# Shaping a minibinder for an ankyrin repeat protein

The target is an ankyrin repeat domain-containing protein from Bacteroidota, possibly a single domain of it.

Target sequence: MIQLYDYPVKILLALEMAISGKHEFARWLLDNNYPELAALANAIRGDKKAIEWLLDHGFQHFAAFDAASVDDDQALAWLKRYDFEFLVILAQASRGDQDSINWLNNRELKIFVRIAKQIKFFVDGQTFDYHKMPF

The site is mostly helical. It mixes nonpolar target residues, including Leu13, Phe25 and Trp28, with charged ones such as Lys10, Glu16, Lys110 and Arg114.

Starting binder, 93 residues: MDDFDLDDDENDEYREFFDYLLLDIYDFLRRNGINPFDSFDELLEYIEDNGVPEFFSSLSPEDIEDIEDHFGPNTVEFFELLHRAILEEEDFQ

Computed backbone of the complex, before any changes:
Amino acid sequence: MIQLYDYPVKILLALEMAISGKHEFARWLLDNNYPELAALANAIRGDKKAIEWLLDHGFQHFAAFDAASVDDDQALAWLKRYDFEFLVILAQASRGDQDSINWLNNRELKIFVRIAKQIKFFVDGQTFDYHKMPF
Amino acid sequence: MDDFDLDDDENDEYREFFDYLLLDIYDFLRRNGINPFDSFDELLEYIEDNGVPEFFSSLSPEDIEDIEDHFGPNTVEFFELLHRAILEEEDFQ
Repeated sequence: MIQLYDYPVKILLALEMAISGKHEFARWLLDNNYPELAALANAIRGDKKAIEWLLDHGFQHFAAFDAASVDDDQALAWLKRYDFEFLVILAQASRGDQDSINWLNNRELKIFVRIAKQIKFFVDGQTFDYHKMPF
Repeated sequence: MDDFDLDDDENDEYREFFDYLLLDIYDFLRRNGINPFDSFDELLEYIEDNGVPEFFSSLSPEDIEDIEDHFGPNTVEFFELLHRAILEEEDFQ
């Protein structure tokens, strides 16, 4: 089962850019035989069809990571149970957990610190104004 | 306080990744006897003046094929997209 740390830096940078909303990078990933990363970026950004695609194609750990990176503690527990330790750290960093961010920085995993920041930035933008929505 | 801020430092990091990845291309070409510039800094200046497509179009189709065999398909397009994204985040001083 492929892990996020198995991808080259170039591919992870494309993933980060796709998570930031730069759709041309999600398309590039799809066109370059990384549909699972295009799907992960879209899932993080709220596309429920992308979540279904991950589950249907054997990327359950990426679907669990997406849920865990927001607030789903059952998904986080699932990742721990099945020994996806890196995804646990990354999901916690995506929530702003300082120990996990430090863990990544201490190992000079700069691209993953950036991915975590992008996820947190997107998620914070969605949930911060929840109570102020006009409808 | 949120220590996890997405600001100007992040665009500098994109430049660092761009330079890092492009240096691999430059070093690959030099190891294969293709030496279009005297230094990596000269390549970076060329790209700032002319753009990424102009640099890659200066290489032979065989050299492009060798790059994409080594670094993966559509590597040229990736650099074009990344450079454009960096420029869009900068005010183009």

All structures and binding outcomes here are computational estimates, and none has been measured. Every replacement is made in the binder, on the best design so far.

## Trial 1

Is a colleague right to think that Leu81Asp weakens binding?

Result: Yes, predicted binding is far weaker. Leu81, in binder helix 5, rests against target Glu24, Phe25 and Trp28, whereas the variant has no reliable docked position. A carboxylate probably sits badly beside aromatic rings and another acid.

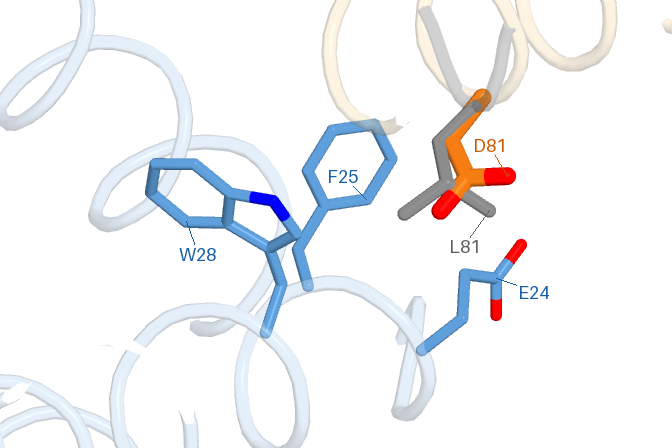
Leu81Asp overlaid on the earlier pose near target Glu24, Phe25 and Trp28, with the old side chain gray, the new orange and target residues blue. Here and below, any dashes link polar atoms that lie close in one sampled model; a bond that most other predictions lack is treated as absent in the text.

## Trial 2

Which binds more strongly, Phe4His+Leu6Phe+Phe78Asn or the best design so far?

Result: The existing design, by a wide predicted margin. Binder loop residues Phe4 and Leu6 cover target Ile101, Ala116, Lys117, Lys120 and Phe121, while Phe78 in helix 5 meets target Lys10, Ala14, Phe25 and Trp28. The variant cannot be placed with confidence. Lost nonpolar packing is a plausible cause, but no single replacement can be blamed.

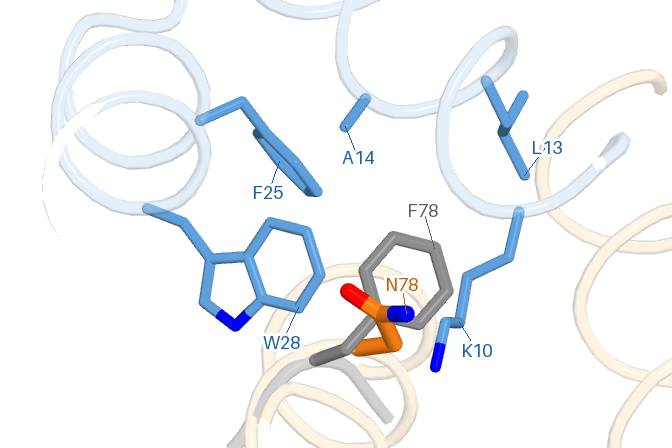
Phe78Asn overlaid on the earlier pose, with target Lys10, Phe25 and Trp28.

## Trial 3

Does binding get better or worse with Pro73Tyr?

Result: Worse, the model predicts. Pro73, in a binder loop, only grazes target Trp28 and Asn32, and tyrosine merely brushes Asp31 and Asn32. Binder Glu13 also stops packing against target Lys110. The large ring apparently finds nothing useful to fill.

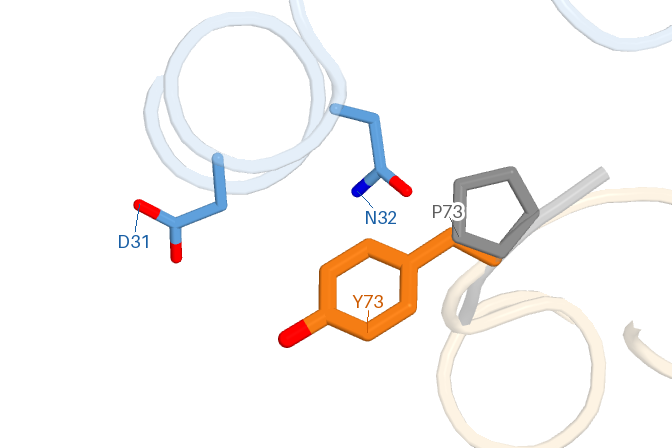
Pro73Tyr beside target Asp31 and Asn32.

## Trial 4

A colleague expects Phe4Leu+Phe17Tyr+Leu81Arg to bind more poorly. Do you agree?

Result: The prediction agrees: binding is far poorer, with no dependable pose. Besides altering the contacts at 4 and 81, this adds a hydroxyl to Phe17 in binder helix 1, which lies against target Val9, Leu13, Lys110, Ile111 and Arg114. Polar groups may suit these sheltered spots badly, though the three effects cannot be separated.

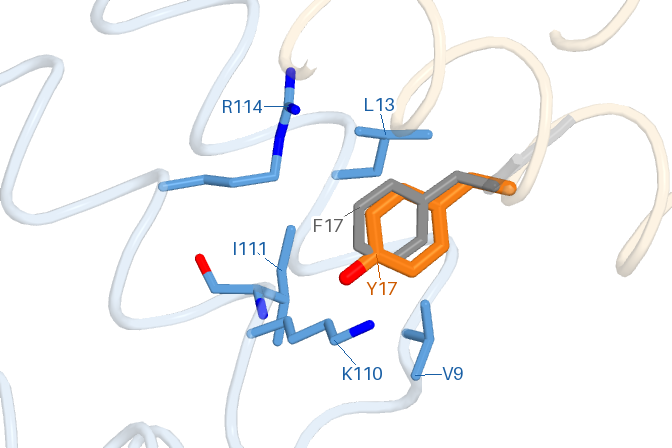
Phe17Tyr among target Val9, Leu13, Lys110, Ile111 and Arg114.

## Trial 5

How does Tyr14Thr rank against the best design so far?

Result: The variant is predicted to bind more strongly, and is kept. Tyr14, in binder helix 1, touches target Leu13, Glu16, Met17 and Arg114, and hydrogen-bonds to Glu16, Arg114 and Gln118. Threonine retains only the Met17 packing and the Arg114 bond. Binder Leu82 gains target Phe25, so the binder may settle differently, but the contacts do not clearly explain the gain.

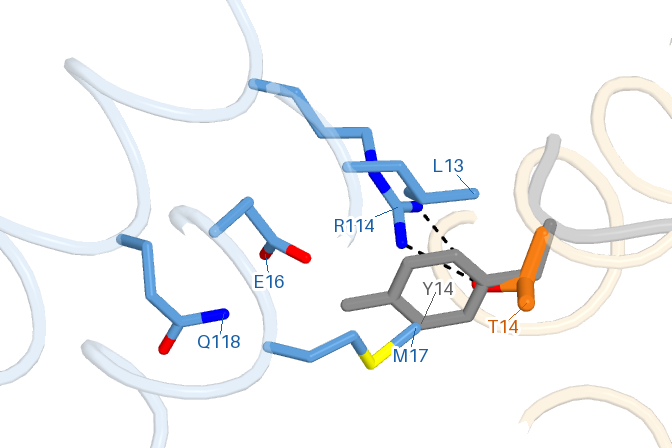
Tyr14Thr with target Glu16, Met17, Arg114 and Gln118.

## Trial 6

Will Phe78Glu help or hurt binding?

Result: It hurts badly in the prediction, leaving no credible bound arrangement. Glutamate might in principle pair with target Lys10, but that seemingly cannot replace the ring's packing against target Ala14, Phe25 and Trp28.

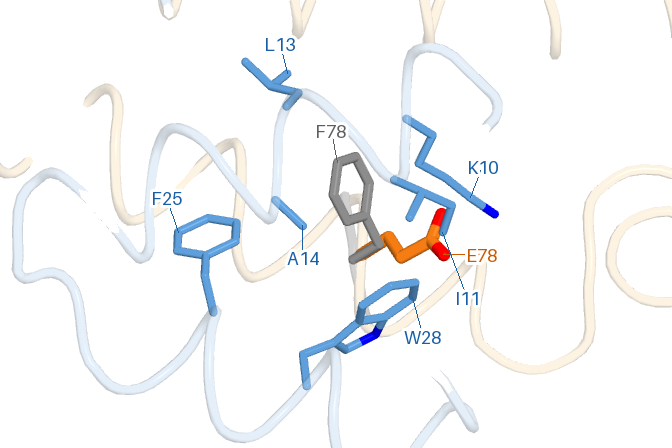
Phe78Glu overlaid on the earlier pose, with target Lys10, Ala14, Phe25 and Trp28.

## Trial 7

Is it true that Phe78Ser binds more poorly?

Result: Yes, far more poorly by computation, again without a trustworthy pose. Serine is neutral, so charge alone cannot explain the losses at this position. Glutamate, serine and the earlier asparagine all remove a large nonpolar face, which the target's aromatic patch probably needs.

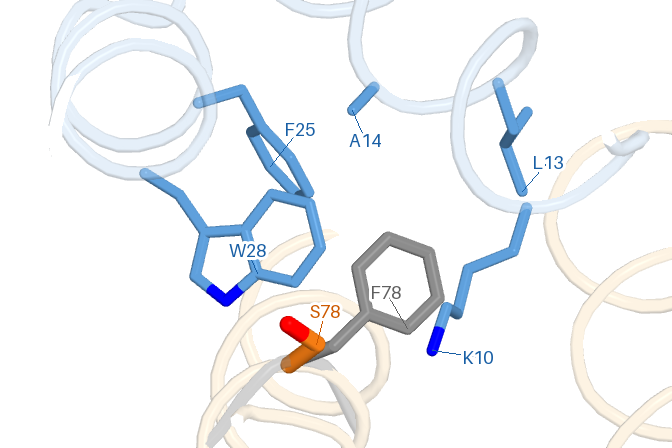
Phe78Ser overlaid on the earlier pose, with target Lys10, Ala14, Phe25 and Trp28.

## Trial 8

Which is the stronger binder, Asn74Gly or the best design so far?

Result: The variant appears stronger in the model, and joins Tyr14Thr. Asn74, in the binder loop before helix 5, packs against target Trp28 and Asn32 and hydrogen-bonds to both. Glycine keeps just the backbone bond to Trp28. Its conformational freedom may ease the turn, although the contacts alone offer no explanation.

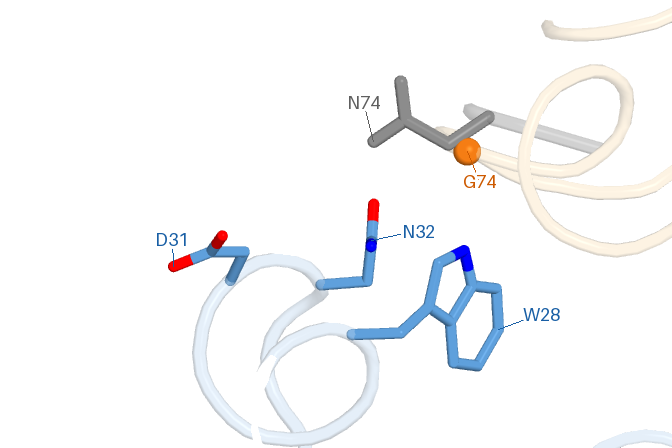
Asn74Gly near target Trp28, Asp31 and Asn32.

## Trial 9

Does Thr75Pro make binding worse or better?

Result: Much worse, according to the prediction. Thr75, at the start of binder helix 5, hydrogen-bonds to target Lys10, which proline hardly reaches. Binder Pro73 picks up contacts with target Lys10 and Asn32, but binder Phe78 loses target Ala14. Removing the hydroxyl and constraining the backbone may unseat the helix.

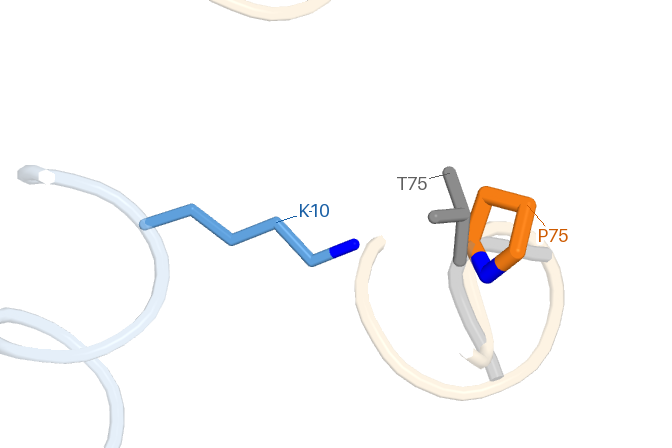
Thr75Pro beside target Lys10.

## Trial 10

Suppose a colleague says Glu10Tyr+Asn35Thr+Leu44Gln weakens binding. Is that so?

Result: No, predicted binding is stronger, and all three are carried forward. In binder helix 1, Tyr10 gives up glutamate's salt bridge to target Arg114 but keeps the backbone bond. It packs against target Glu16 and Arg114 and hydrogen-bonds to both and to Gln118, much as Tyr14 once did. Binder Glu89 loses its salt bridge to target Lys22. Positions 35 (a loop) and 44 (helix 2) make no lasting target contact before or after, yet without a separate test the credit belongs to the trio.

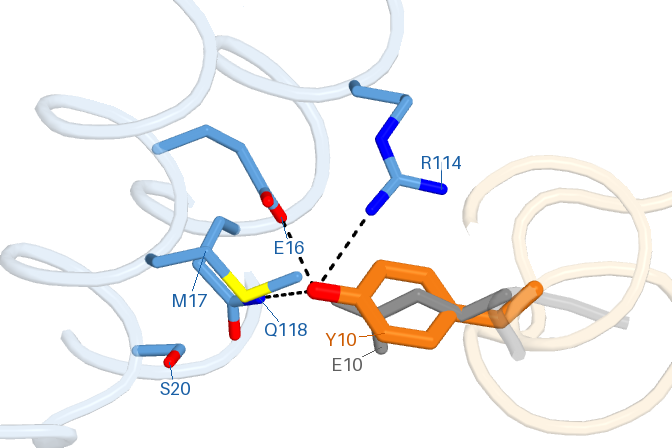
Glu10Tyr with target Glu16, Arg114 and Gln118.

## Trial 11

Where does Pro73Ser rank beside the best design so far?

Result: They look equivalent in the model, so proline stays. Serine turns a glancing contact into a hydrogen bond with target Asn32, while binder Asp5 comes near the like-charged target Asp124. This loop position seems to accept a small residue more readily than tyrosine.

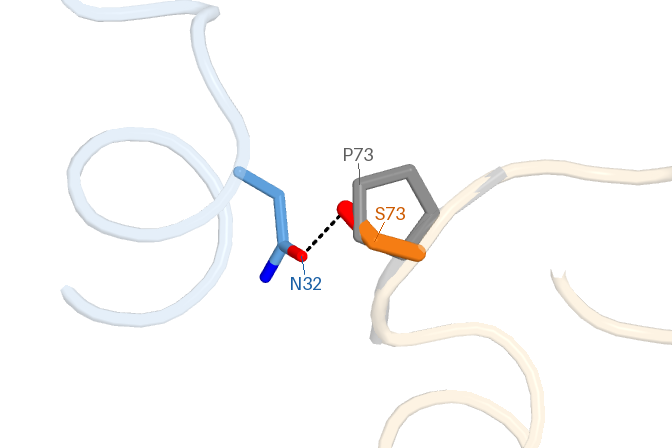
Pro73Ser beside target Asn32.

## Trial 12

Is binding better or worse with Leu81Met?

Result: Most likely neither, by prediction, and leucine stays. Methionine covers the same target Glu24, Phe25 and Trp28, suggesting that nonpolar bulk matters more than exact shape. Binder Arg84 and Glu89 gain salt bridges to target Glu24 and Lys22, while binder Thr14 stops packing against target Met17.

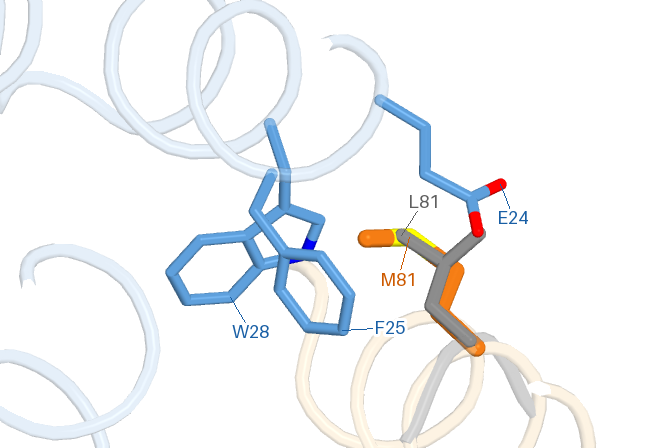
Leu81Met against target Glu24, Phe25 and Trp28.

## Trial 13

Would a colleague be right that Ala85Val binds more poorly?

Result: No, computed binding is comparable, and alanine is retained. In binder helix 5, valine extends alanine's contact with target Lys22 to Met17 and Phe25. Binder Thr14 loses Met17, so the extra bulk may largely trade one contact for another.

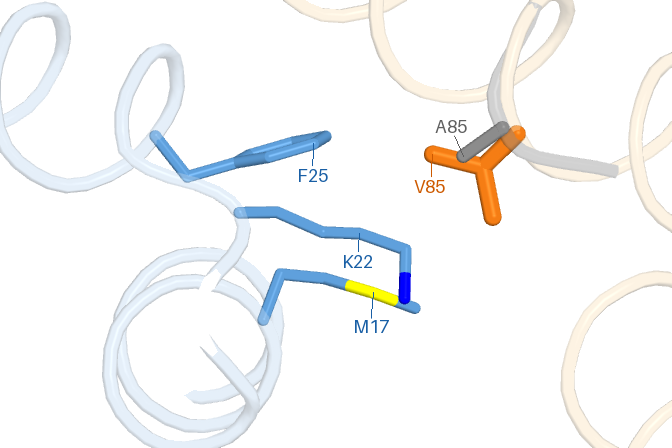
Ala85Val with target Met17, Lys22 and Phe25.

## Trial 14

Which ranks higher, Asp24Glu+Glu68Asn+Leu81Met or the best design so far?

Result: Neither; they are predicted to be level, and nothing is adopted. Binder positions 24 (helix 1) and 68 (helix 4) have no persistent target contact in either form. Met81 again preserves leucine's packing, consistent with its neutral showing alone.

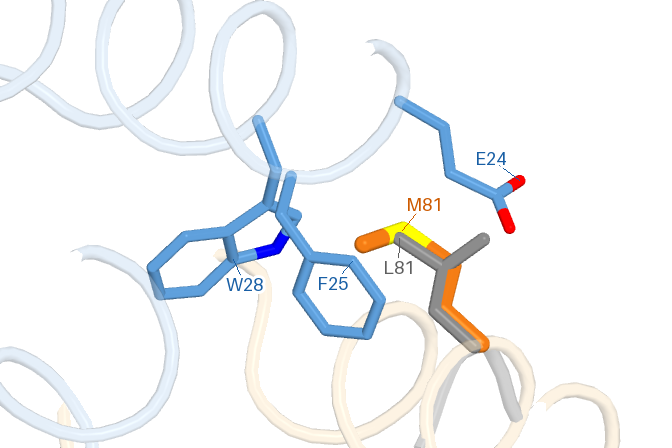
Leu81Met in the triple variant, with target Glu24, Phe25 and Trp28.

## Trial 15

Does Glu13Trp raise or lower binding strength?

Result: It lowers predicted strength. In binder helix 1, tryptophan trades a salt bridge with target Arg114 for packing against target Val9, Leu13, Lys110, Ile111 and Arg114. Binder Glu16 and Phe17 both lose their hold on target Lys110. The ring probably crowds its neighbours while sacrificing useful charge pairs.

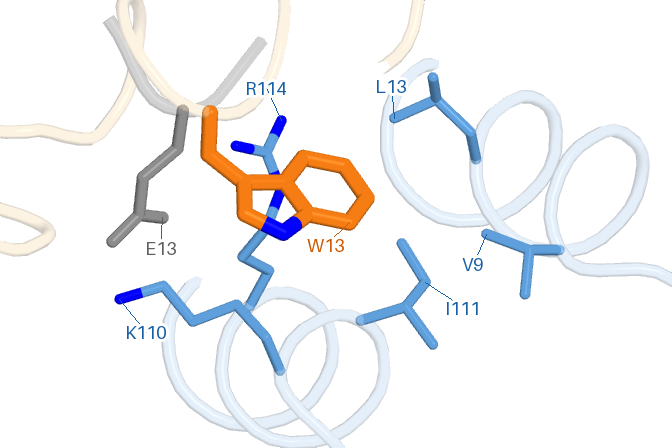
Glu13Trp among target Val9, Leu13, Lys110, Ile111 and Arg114.

## Trial 16

A colleague suspects Phe17Leu binds more poorly. What do you think?

Result: Modelled binding is about the same, and phenylalanine stays. Leucine keeps target Leu13 and Arg114 but no longer reaches Val9, Lys110 or Ile111. Binder Leu21 takes up Val9, perhaps compensating for the smaller side chain.

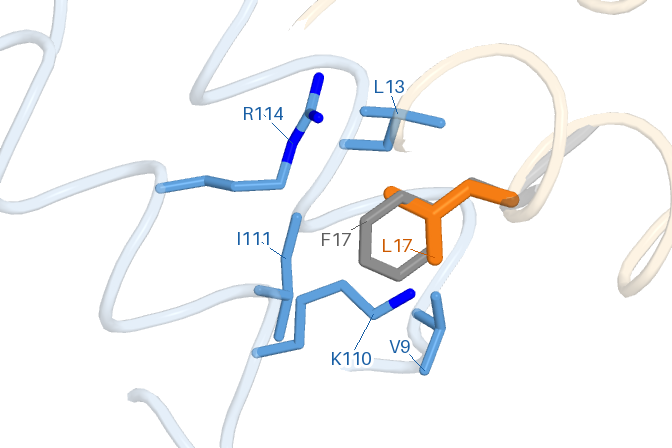
Phe17Leu among target Val9, Leu13, Lys110, Ile111 and Arg114.

## What this target wants

The best design carries Glu10Tyr+Tyr14Thr+Asn35Thr+Leu44Gln+Asn74Gly. Its interface is modelled with confidence, and its predicted binding is far better than the starting design's.

Final sequence: MDDFDLDDDYNDETREFFDYLLLDIYDFLRRNGITPFDSFDELQEYIEDNGVPEFFSSLSPEDIEDIEDHFGPGTVEFFELLHRAILEEEDFQ

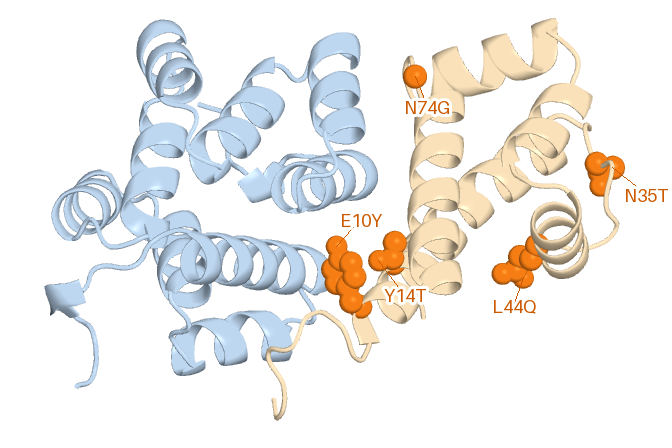
The final complex, with the target pale blue, the binder pale orange and side chains that differ from the start as orange spheres.

The predictions favor nonpolar side chains over target Phe25 and Trp28: phenylalanine at binder position 78 and leucine or methionine at 81. Leading into that helix, they favor Gly74 and a Thr75 that hydrogen-bonds to target Lys10.

Along binder helix 1, they favor a small Thr14, phenylalanine or leucine at 17, and acids at 13 and 16 facing target Arg114 and Lys110. Tyr10 links target Glu16, Arg114 and Gln118, while binder Phe4 and Leu6 cover the patch around target Ile101 and Phe121, though none of these three was tested alone.

The predictions argue against polar or charged replacements at binder 78 and 81, proline at 75, and large rings at 13 and 73. Extra contacts count for little if they displace useful ones nearby.